A binder for this site on an SRPBCC domain-containing protein from the Bacteroidota/Chlorobiota group must cover a chemically mixed surface. A helix presents glycines, whose lack of side chains leaves backbone exposed, beside aromatic rings that are costly to leave in water. Around them lie glutamates and asparagines, which need polar partners if they are buried. All structures and binding effects described here are computed, and none has been measured.

The target sequence is MKKSDPPIVIKTSFDIGTATLWKALTHLPEMKNWYFEMLEAFEARKGFKTSFKVNSEDRTFTHIWEVTEVVPGEKITYSWHFEEYPGSSTSTFEISGTDHQSELVLTVWVQEDFPPGIPEFKRESCIGGWEYFLHGNLKNYLSA

The starting binder, a 69-residue miniprotein, is SDPRLRKQLDYLDEQFDEAERRLRDAERRARGGNDKDRRRLAREAEVFQALAAFYRMIRQQLINRLERQ

Co-folded model of the target and the binder:
Amino acid sequence: MKKSDPPIVIKTSFDIGTATLWKALTHLPEMKNWYFEMLEAFEARKGFKTSFKVNSEDRTFTHIWEVTEVVPGEKITYSWHFEEYPGSSTSTFEISGTDHQSELVLTVWVQEDFPPGIPEFKRESCIGGWEYFLHGNLKNYLSA
Amino acid sequence: SDPRLRKQLDYLDEQFDEAERRLRDAERRARGGNDKDRRRLAREAEVFQALAAFYRMIRQQLINRLERQ
Repeated sequence: MKKSDPPIVIKTSFDIGTATLWKALTHLPEMKNWYFEMLEAFEARKGFKTSFKVNSEDRTFTHIWEVTEVVPGEKITYSWHFEEYPGSSTSTFEISGTDHQSELVLTVWVQEDFPPGIPEFKRESCIGGWEYFLHGNLKNYLSA
Repeated sequence: SDPRLRKQLDYLDEQFDEAERRLRDAERRARGGNDKDRRRLAREAEVFQALAAFYRMIRQQLINRLERQ
């Protein structure tokens, strides 16, 4: 993934209201169900930092997040980098809709280039991961 | 068992199987030597390789969580 790449943009919609979607995106107990089970802490507050490890068979990815923007109930942005590798990105979640129906737009911008030759950092791997989380896991979680 | 974890694993495996089917189709089409089909094969191989890295990472974690139950 490179700074010169276009952003990753993923849209999905739900048959639940924006308040329910916001809670699913920002409350730690809910995030552990559809997103990252190993998350230890999260608050939707500018300046909040969290860290957690995800292991591949031959690599460790220590995720480092910092919340950089919050519009309560509507938008959250956090930065994303890894202890073990150069590169950074931002992930912005934007919510719109009603109390019965909602849309989520995820936008990912690369801020600093990720190393070439690491399969997990290829653009297609990242797109596949977000589709798994948002079109798969989150949709299933909210339809239960 | 946790049906949510099983559903997540099944969905992951379905995505991987679809990527593999697309790769195999691209390989078959490219045997004719057509440049369009060879470029398609190169794209599908890259997609499959990238998804395989993601699938291995997530799949092992889902299996570990299922075994902890």

Two binder helices meet the site. The first runs past the target's Asn33, Tyr132, Gly136 and Asn140. The second crosses target Ser125 and Gly129 and reaches a strand bearing Val54 and Asn55. Each mutant is compared with the template, the best design up to that point.

The first mutant swaps Gln15 to Tyr in the binder's first helix, where the glutamine makes no lasting contact with the target. Predicted affinity increases. The new ring lies against target Glu131 and Tyr132 and hydrogen bonds to the Glu131 backbone, while binder Tyr11 gains contact with target Asn140. Tyrosine probably helps by combining a broad surface with a polar tip. This mutant becomes the template.

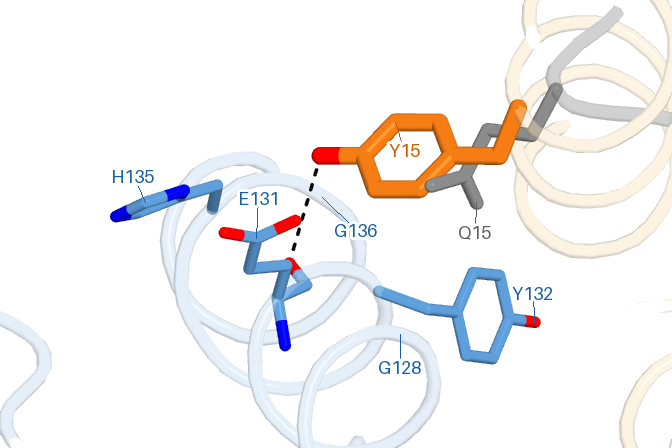
Gln15 to Tyr near target Glu131, Tyr132, His135 and Gly136, with the old side chain gray, the new one orange and target residues blue. Only one of the repeated predictions is pictured each time, with dashes for its possible hydrogen bonds; only those that persist from model to model count as bonds in the text.

Next, Leu12 to Tyr is paired with Ala53 to Tyr. The leucine rests on target Tyr132, and the alanine, in the second helix, on target Pro119 and Glu120. The pair is expected to reduce affinity greatly, and the template stays. No reliable binding arrangement emerges. Crowding is plausible when two rings replace smaller side chains, but neither swap can be singled out.

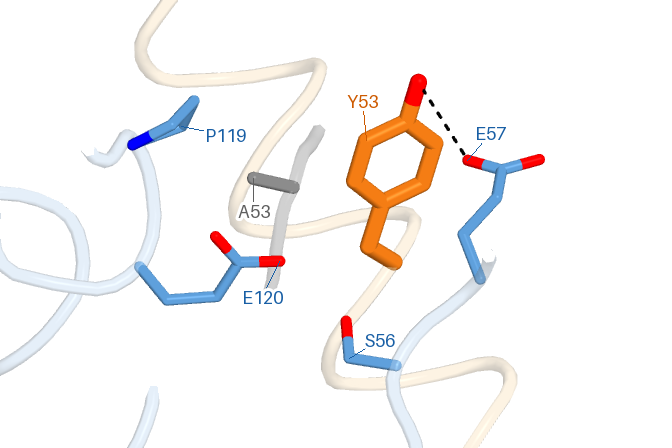
Ala53 to Tyr beside target Ser56, Glu57, Pro119 and Glu120.

Another mutant combines Gln61 to Leu with Leu62 to Asn in the second helix. The glutamine touches target Met38 and hydrogen bonds to the target's Asn55 backbone; the leucine only grazes target Tyr132. Predicted affinity decreases sharply, and both swaps are dropped. The complex is too uncertain to inspect. Leucine cannot make the glutamine's hydrogen bond, and asparagine is a poor helix former, so either may contribute.

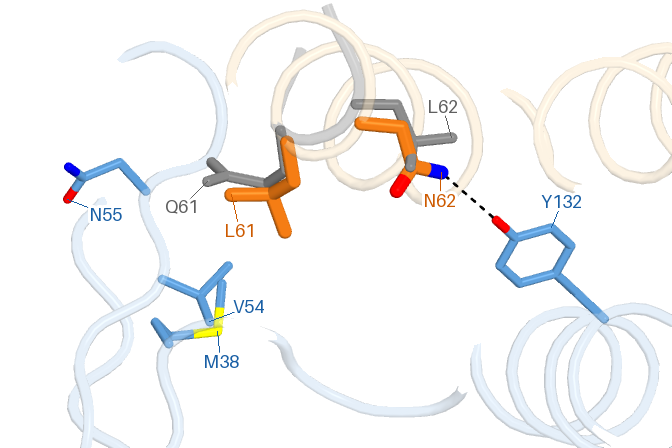
Gln61 to Leu and Leu62 to Asn with target Met38, Val54, Asn55 and Tyr132.

Binder Phe54, which lies over target Gly129 and Tyr132, is swapped to Trp. This is predicted to be severely damaging, so the phenylalanine remains. The mutant has no dependable placement on the target. A glycine lets a ring approach the target helix closely, and the larger indole may fit that space less well.

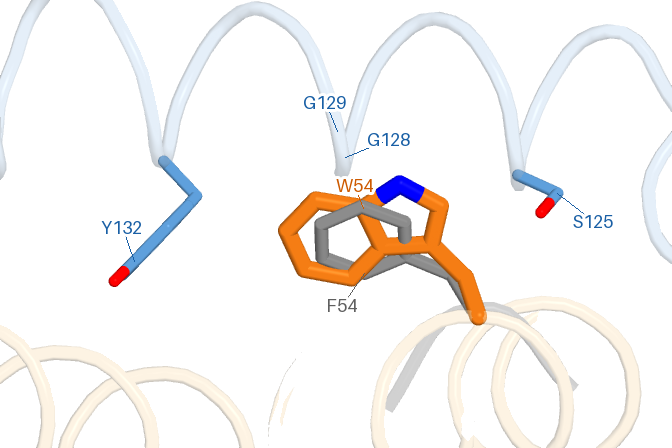
Phe54 to Trp facing target Ser125, Gly128, Gly129 and Tyr132.

In the first helix, Gln8 to Trp accompanies Tyr11 to Ser. The glutamine hydrogen bonds to the target's Asn33 backbone and touches target Asn137, while its own backbone bonds to target Tyr132. The tyrosine covers target Tyr132, Gly136 and Asn140. A large decrease in predicted affinity rules the pair out. With the binder's position uncertain, the cause could be bulk in a polar niche, lost coverage at position 11, or both.

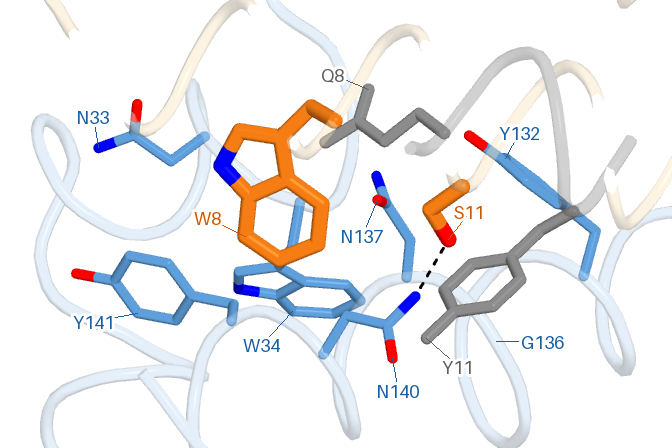
Gln8 to Trp and Tyr11 to Ser among target Asn33, Tyr132, Gly136, Asn137 and Asn140.

Gln49 to Ser alters a second-helix residue with no persistent target contact. The swap is expected to reduce affinity and is not kept. No trustworthy complex results, and the contacts offer no explanation, although serine's weaker preference for helices could matter.

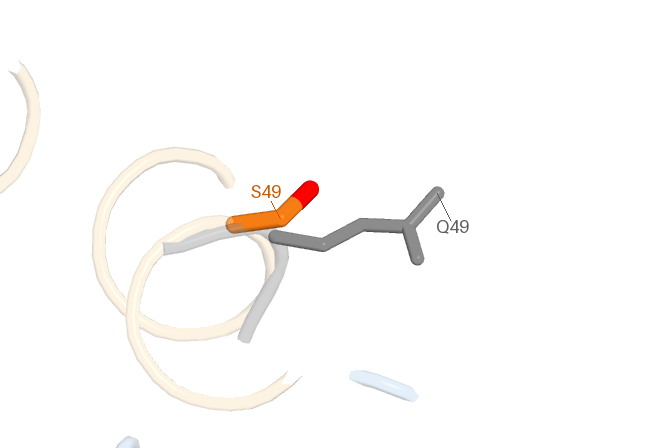
Gln49 to Ser, with no target residue close enough to be drawn.

Nearby, Leu51 to Val replaces a binder side chain that just brushes target Glu124, Ser125 and Gly128. Predicted affinity decreases, leaving the template as it is. Here too the binding arrangement is unresolved. Valine is shorter and branches next to the backbone, so it may both reach less far and suit the helix less well.

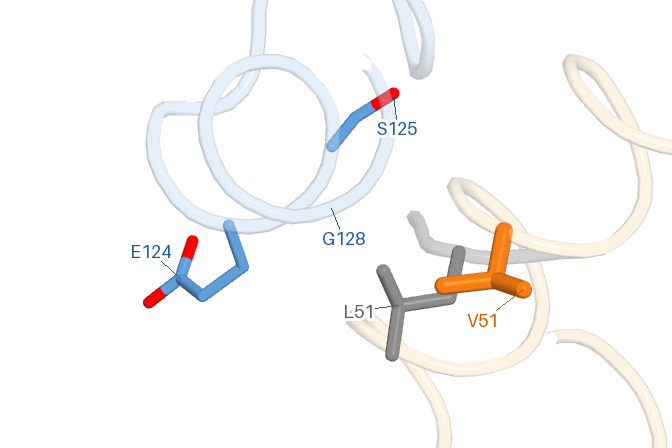
Leu51 to Val opposite target Glu124, Ser125 and Gly128.

Tyr11 to Arg puts a charged chain in place of the binder ring covering target Tyr132, Gly136 and Asn140. The swap is predicted to be tolerated, with essentially no change, and the template is retained. Arginine still contacts target Tyr132 and Gly136, though not Asn140, and binder Phe54 gains target Phe133. Its hydrocarbon stem apparently substitutes for the ring, suggesting that this position needs some nonpolar surface but not aromaticity.

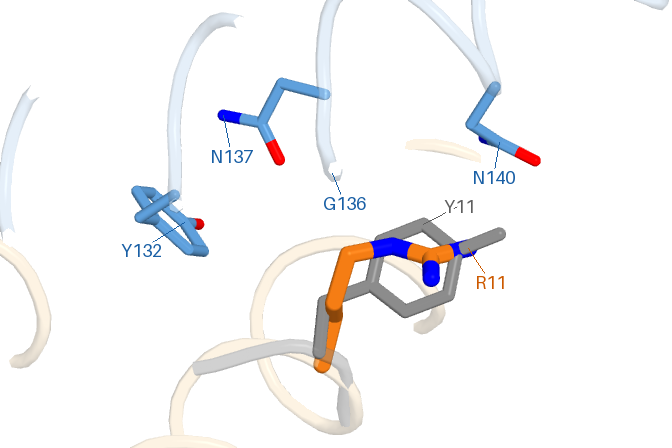
Tyr11 to Arg beside target Tyr132, Gly136, Asn137 and Asn140.

The following mutant joins Tyr11 to Ile with Leu51 to Lys. The tyrosine spans target Tyr132, Gly136 and Asn140, and the leucine skims target Glu124, Ser125 and Gly128. Together the swaps are expected to enhance affinity greatly, and both enter the template. Isoleucine keeps the tyrosine's partners, while lysine lies across target Gly128 and forms a salt bridge with Glu131. Binder Tyr15 now touches target Gly136 and bonds to its backbone.

There are apparent costs: binder Phe54 leaves target Tyr132, binder Arg56 loses a salt bridge to target Glu57, and binder Asp2 approaches the like-charged target Glu37. Compact packing and the new charge pair may outweigh these, but the credit cannot be divided between the swaps.

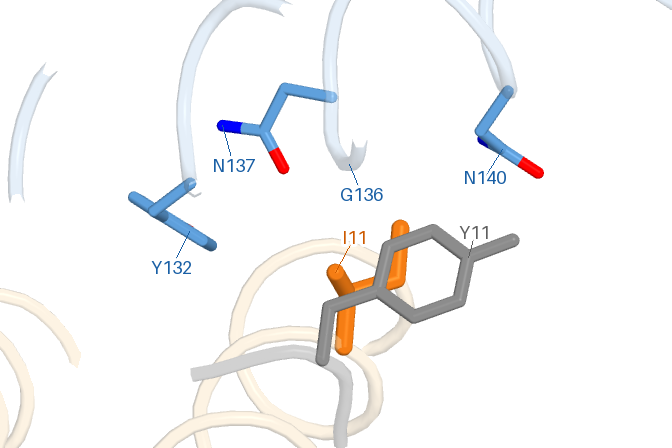
Tyr11 to Ile beside target Tyr132, Gly136, Asn137 and Asn140.

Leu12 to Val shortens a binder residue that leans on target Tyr132. The swap is predicted to be damaging and is discarded. Valine still touches that ring, so the partner alone does not explain the loss. Leucine may simply fit more closely or support the helix better.

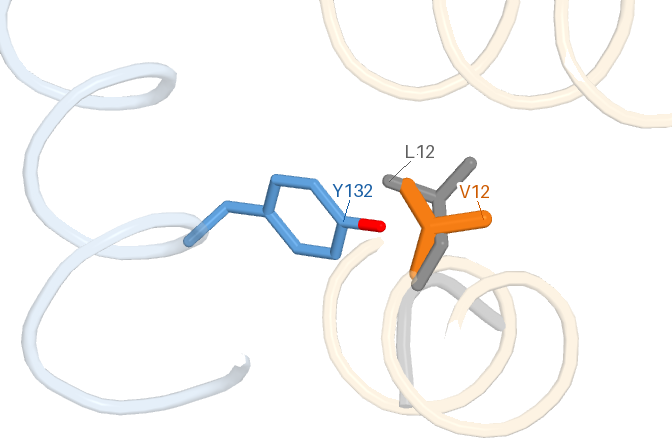
Leu12 to Val next to target Tyr132.

Two second-helix swaps follow, Tyr55 to His and Gln61 to Met. The tyrosine lies on target Gly128 and hydrogen bonds to its backbone, and the glutamine bonds to the target's Asn55 backbone. Predicted affinity decreases steeply, and neither is adopted. Histidine makes no stable contact; methionine touches target Met38 and Val54 but lacks the hydrogen bond. Binder Tyr15 also loses target Gly136. Added packing, including binder Phe54 on target Gly128 and Tyr132, seems not to compensate for the lost backbone bonds.

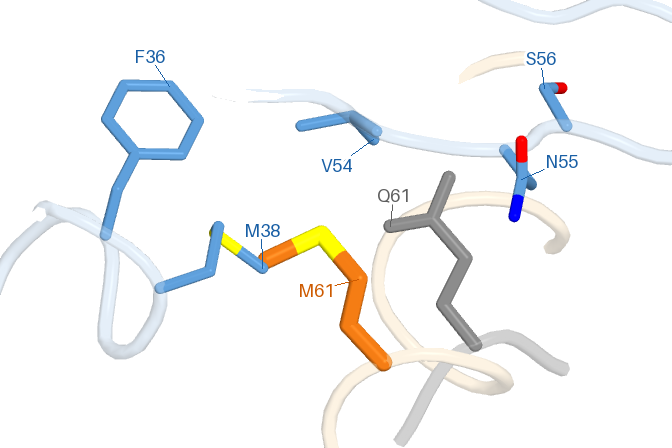
Gln61 to Met near target Met38, Val54, Asn55 and Ser56.

Tyr15 to Leu is then combined with Gln61 to Thr. The tyrosine touches target Glu131, Tyr132, His135 and Gly136, bonding to the Gly136 backbone, while the glutamine bonds to the target's Asn55 backbone. This mutant is expected to reduce affinity substantially and is set aside. Leucine retains only target Tyr132, threonine scarcely reaches target Asn55, and the backbone of binder Gln8 loses its bond to target Tyr132. Both replacements look too short for the original interactions, though their separate costs are unknown.

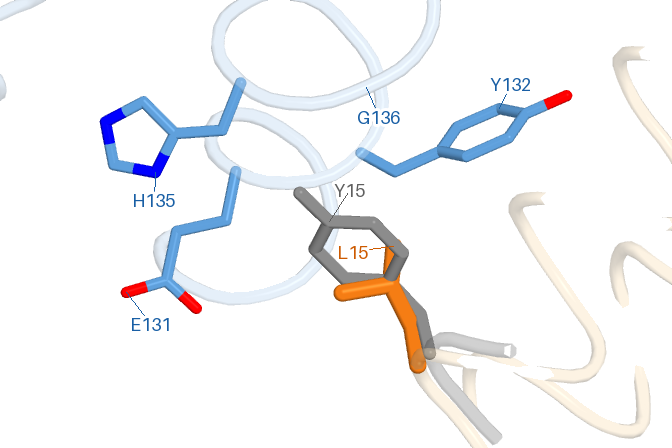
Tyr15 to Leu alongside target Glu131, Tyr132, His135 and Gly136.

A single swap, Tyr55 to Arg, replaces the binder ring that covers target Gly128 and bonds to its backbone. It is predicted to be highly damaging, so tyrosine stays. Like histidine, arginine finds no lasting partner, and binder Lys51 comes away from target Gly128. Binder Phe54 regains target Tyr132 and binder Arg56 its salt bridge to target Glu57, evidently without making up the loss. The exposed glycine seems to suit a flat ring with a hydroxyl at just this reach.

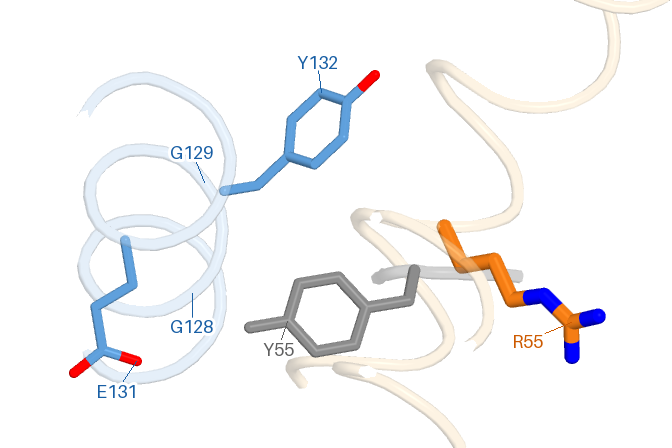
Tyr55 to Arg facing target Gly128, Gly129, Glu131 and Tyr132.

Further along the second helix, Met57 is swapped to Phe. In this template the methionine contacts target Glu57 and Glu120. Predicted affinity decreases greatly, and the methionine is kept. The ring meets target Val54 and Ser56 instead. A flexible chain may adapt to this gap between target segments better than a rigid ring can.

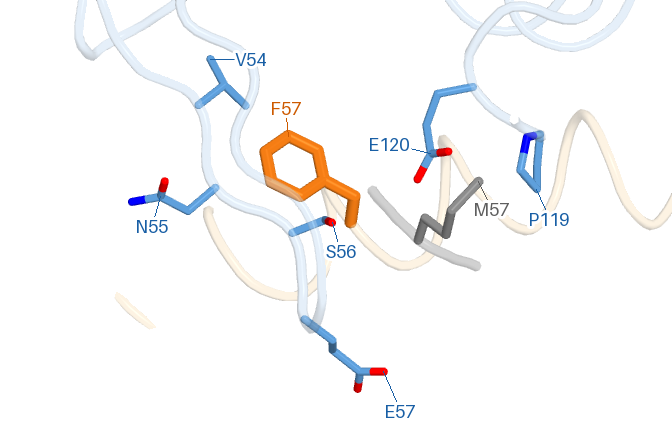
Met57 to Phe among target Val54, Ser56, Glu57, Pro119 and Glu120.

Gln8 to Asn removes a methylene from the binder residue that bonds to the target's Asn33 backbone, touches target Asn137 and bonds through its own backbone to target Tyr132. The swap is predicted to be advantageous and joins the template. Asparagine preserves all these interactions. Binder Arg4 moves its hydrogen bond from target Asn33 to Asn140 and gains target Tyr141, while binder Ile58 leaves target Tyr132. The shorter amide may seat the helix better. Binder Asp2 also withdraws from target Glu37, but several damaging mutants share that relief, so it is no sufficient explanation.

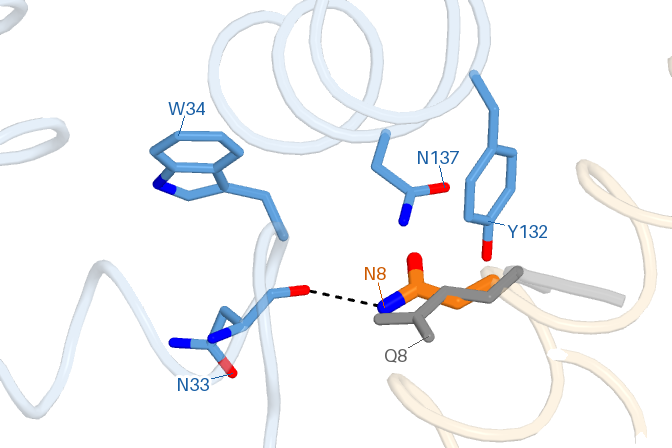
Gln8 to Asn with target Asn33, Trp34, Tyr132 and Asn137.

Val47 to Lys places a positive charge where the binder's second helix touches target Glu124. Predicted affinity is about unchanged, and the template keeps valine. Lysine contacts the glutamate without forming a salt bridge; merely bringing opposite charges together appears to earn little here.

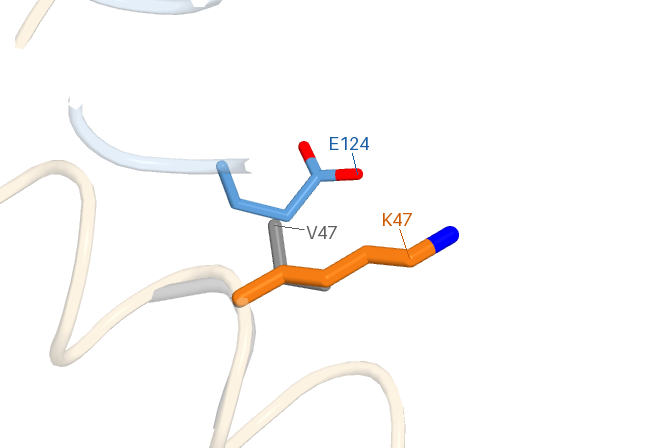
Val47 to Lys next to target Glu124.

Leu12 to Val and Phe54 to Trp are now tried together. The leucine touches target Tyr132, and the phenylalanine sits on target Gly129 and Phe133. The combination is expected to reduce affinity severely and is rejected. Valine keeps its partner, and tryptophan spreads over target Ser125, Gly129, Tyr132 and Phe133. Binder Tyr55 and Ile58 gain target Tyr132, but binder Ala53 loses target Pro119 and Glu120, suggesting that the helix is displaced. Each swap was also predicted to be damaging alone in an earlier template.

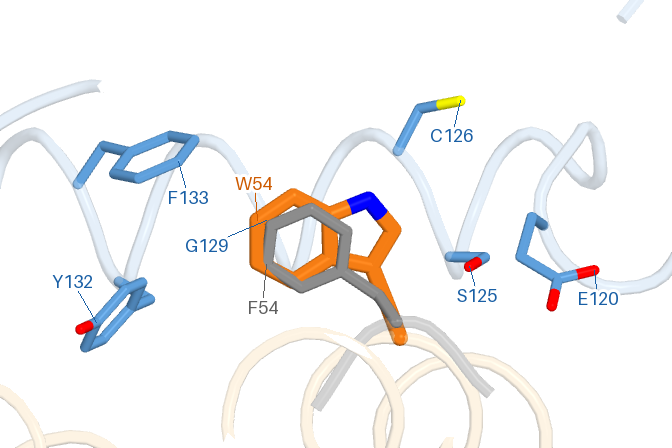
Phe54 to Trp among target Ser125, Gly129, Tyr132 and Phe133.

The best design carries Gln8 to Asn, Tyr11 to Ile, Gln15 to Tyr and Leu51 to Lys. Its predicted affinity is far above that of the starting binder, and its interface is modelled with confidence.

Its sequence is SDPRLRKNLDILDEYFDEAERRLRDAERRARGGNDKDRRRLAREAEVFQAKAAFYRMIRQQLINRLERQ

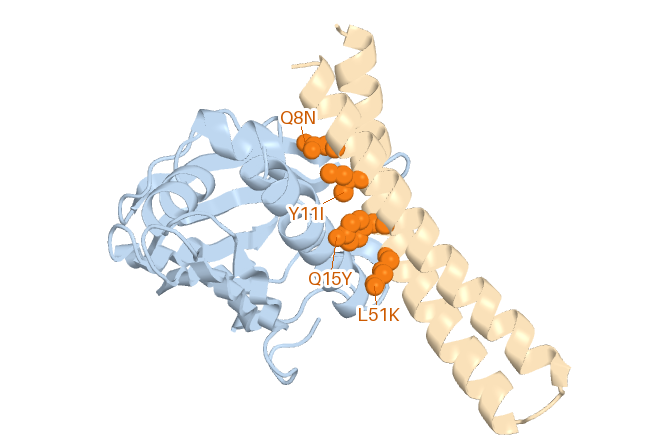
The whole final complex, with the target pale blue, the binder pale orange and side chains that differ from the start as orange spheres.

The predictions favor a binder that encloses the target helix from Gly128 to Gly136 with closely fitted side chains. On the binder's first helix, this means a short amide at position 8 for the target's Asn33 backbone, leucine at 12 against target Tyr132, and tyrosine at 15 for both packing and backbone hydrogen bonding. Position 11 accepts varied side chains with nonpolar surface; isoleucine is favored in combination with a lysine at 51 that reaches target Glu131.

On the second helix, the predictions favor phenylalanine at 54 over target Gly129, tyrosine at 55 over target Gly128 and flexible methionine at 57. Alanine at 53 and glutamine at 61, which bonds to the target's Asn55 backbone, are prudent to keep, although they were changed only alongside other residues. The swaps to avoid are bulkier rings at 54 or 57, valine at 12 or 51, serine at 49, and those that surrender a hydrogen bond to the target's backbone.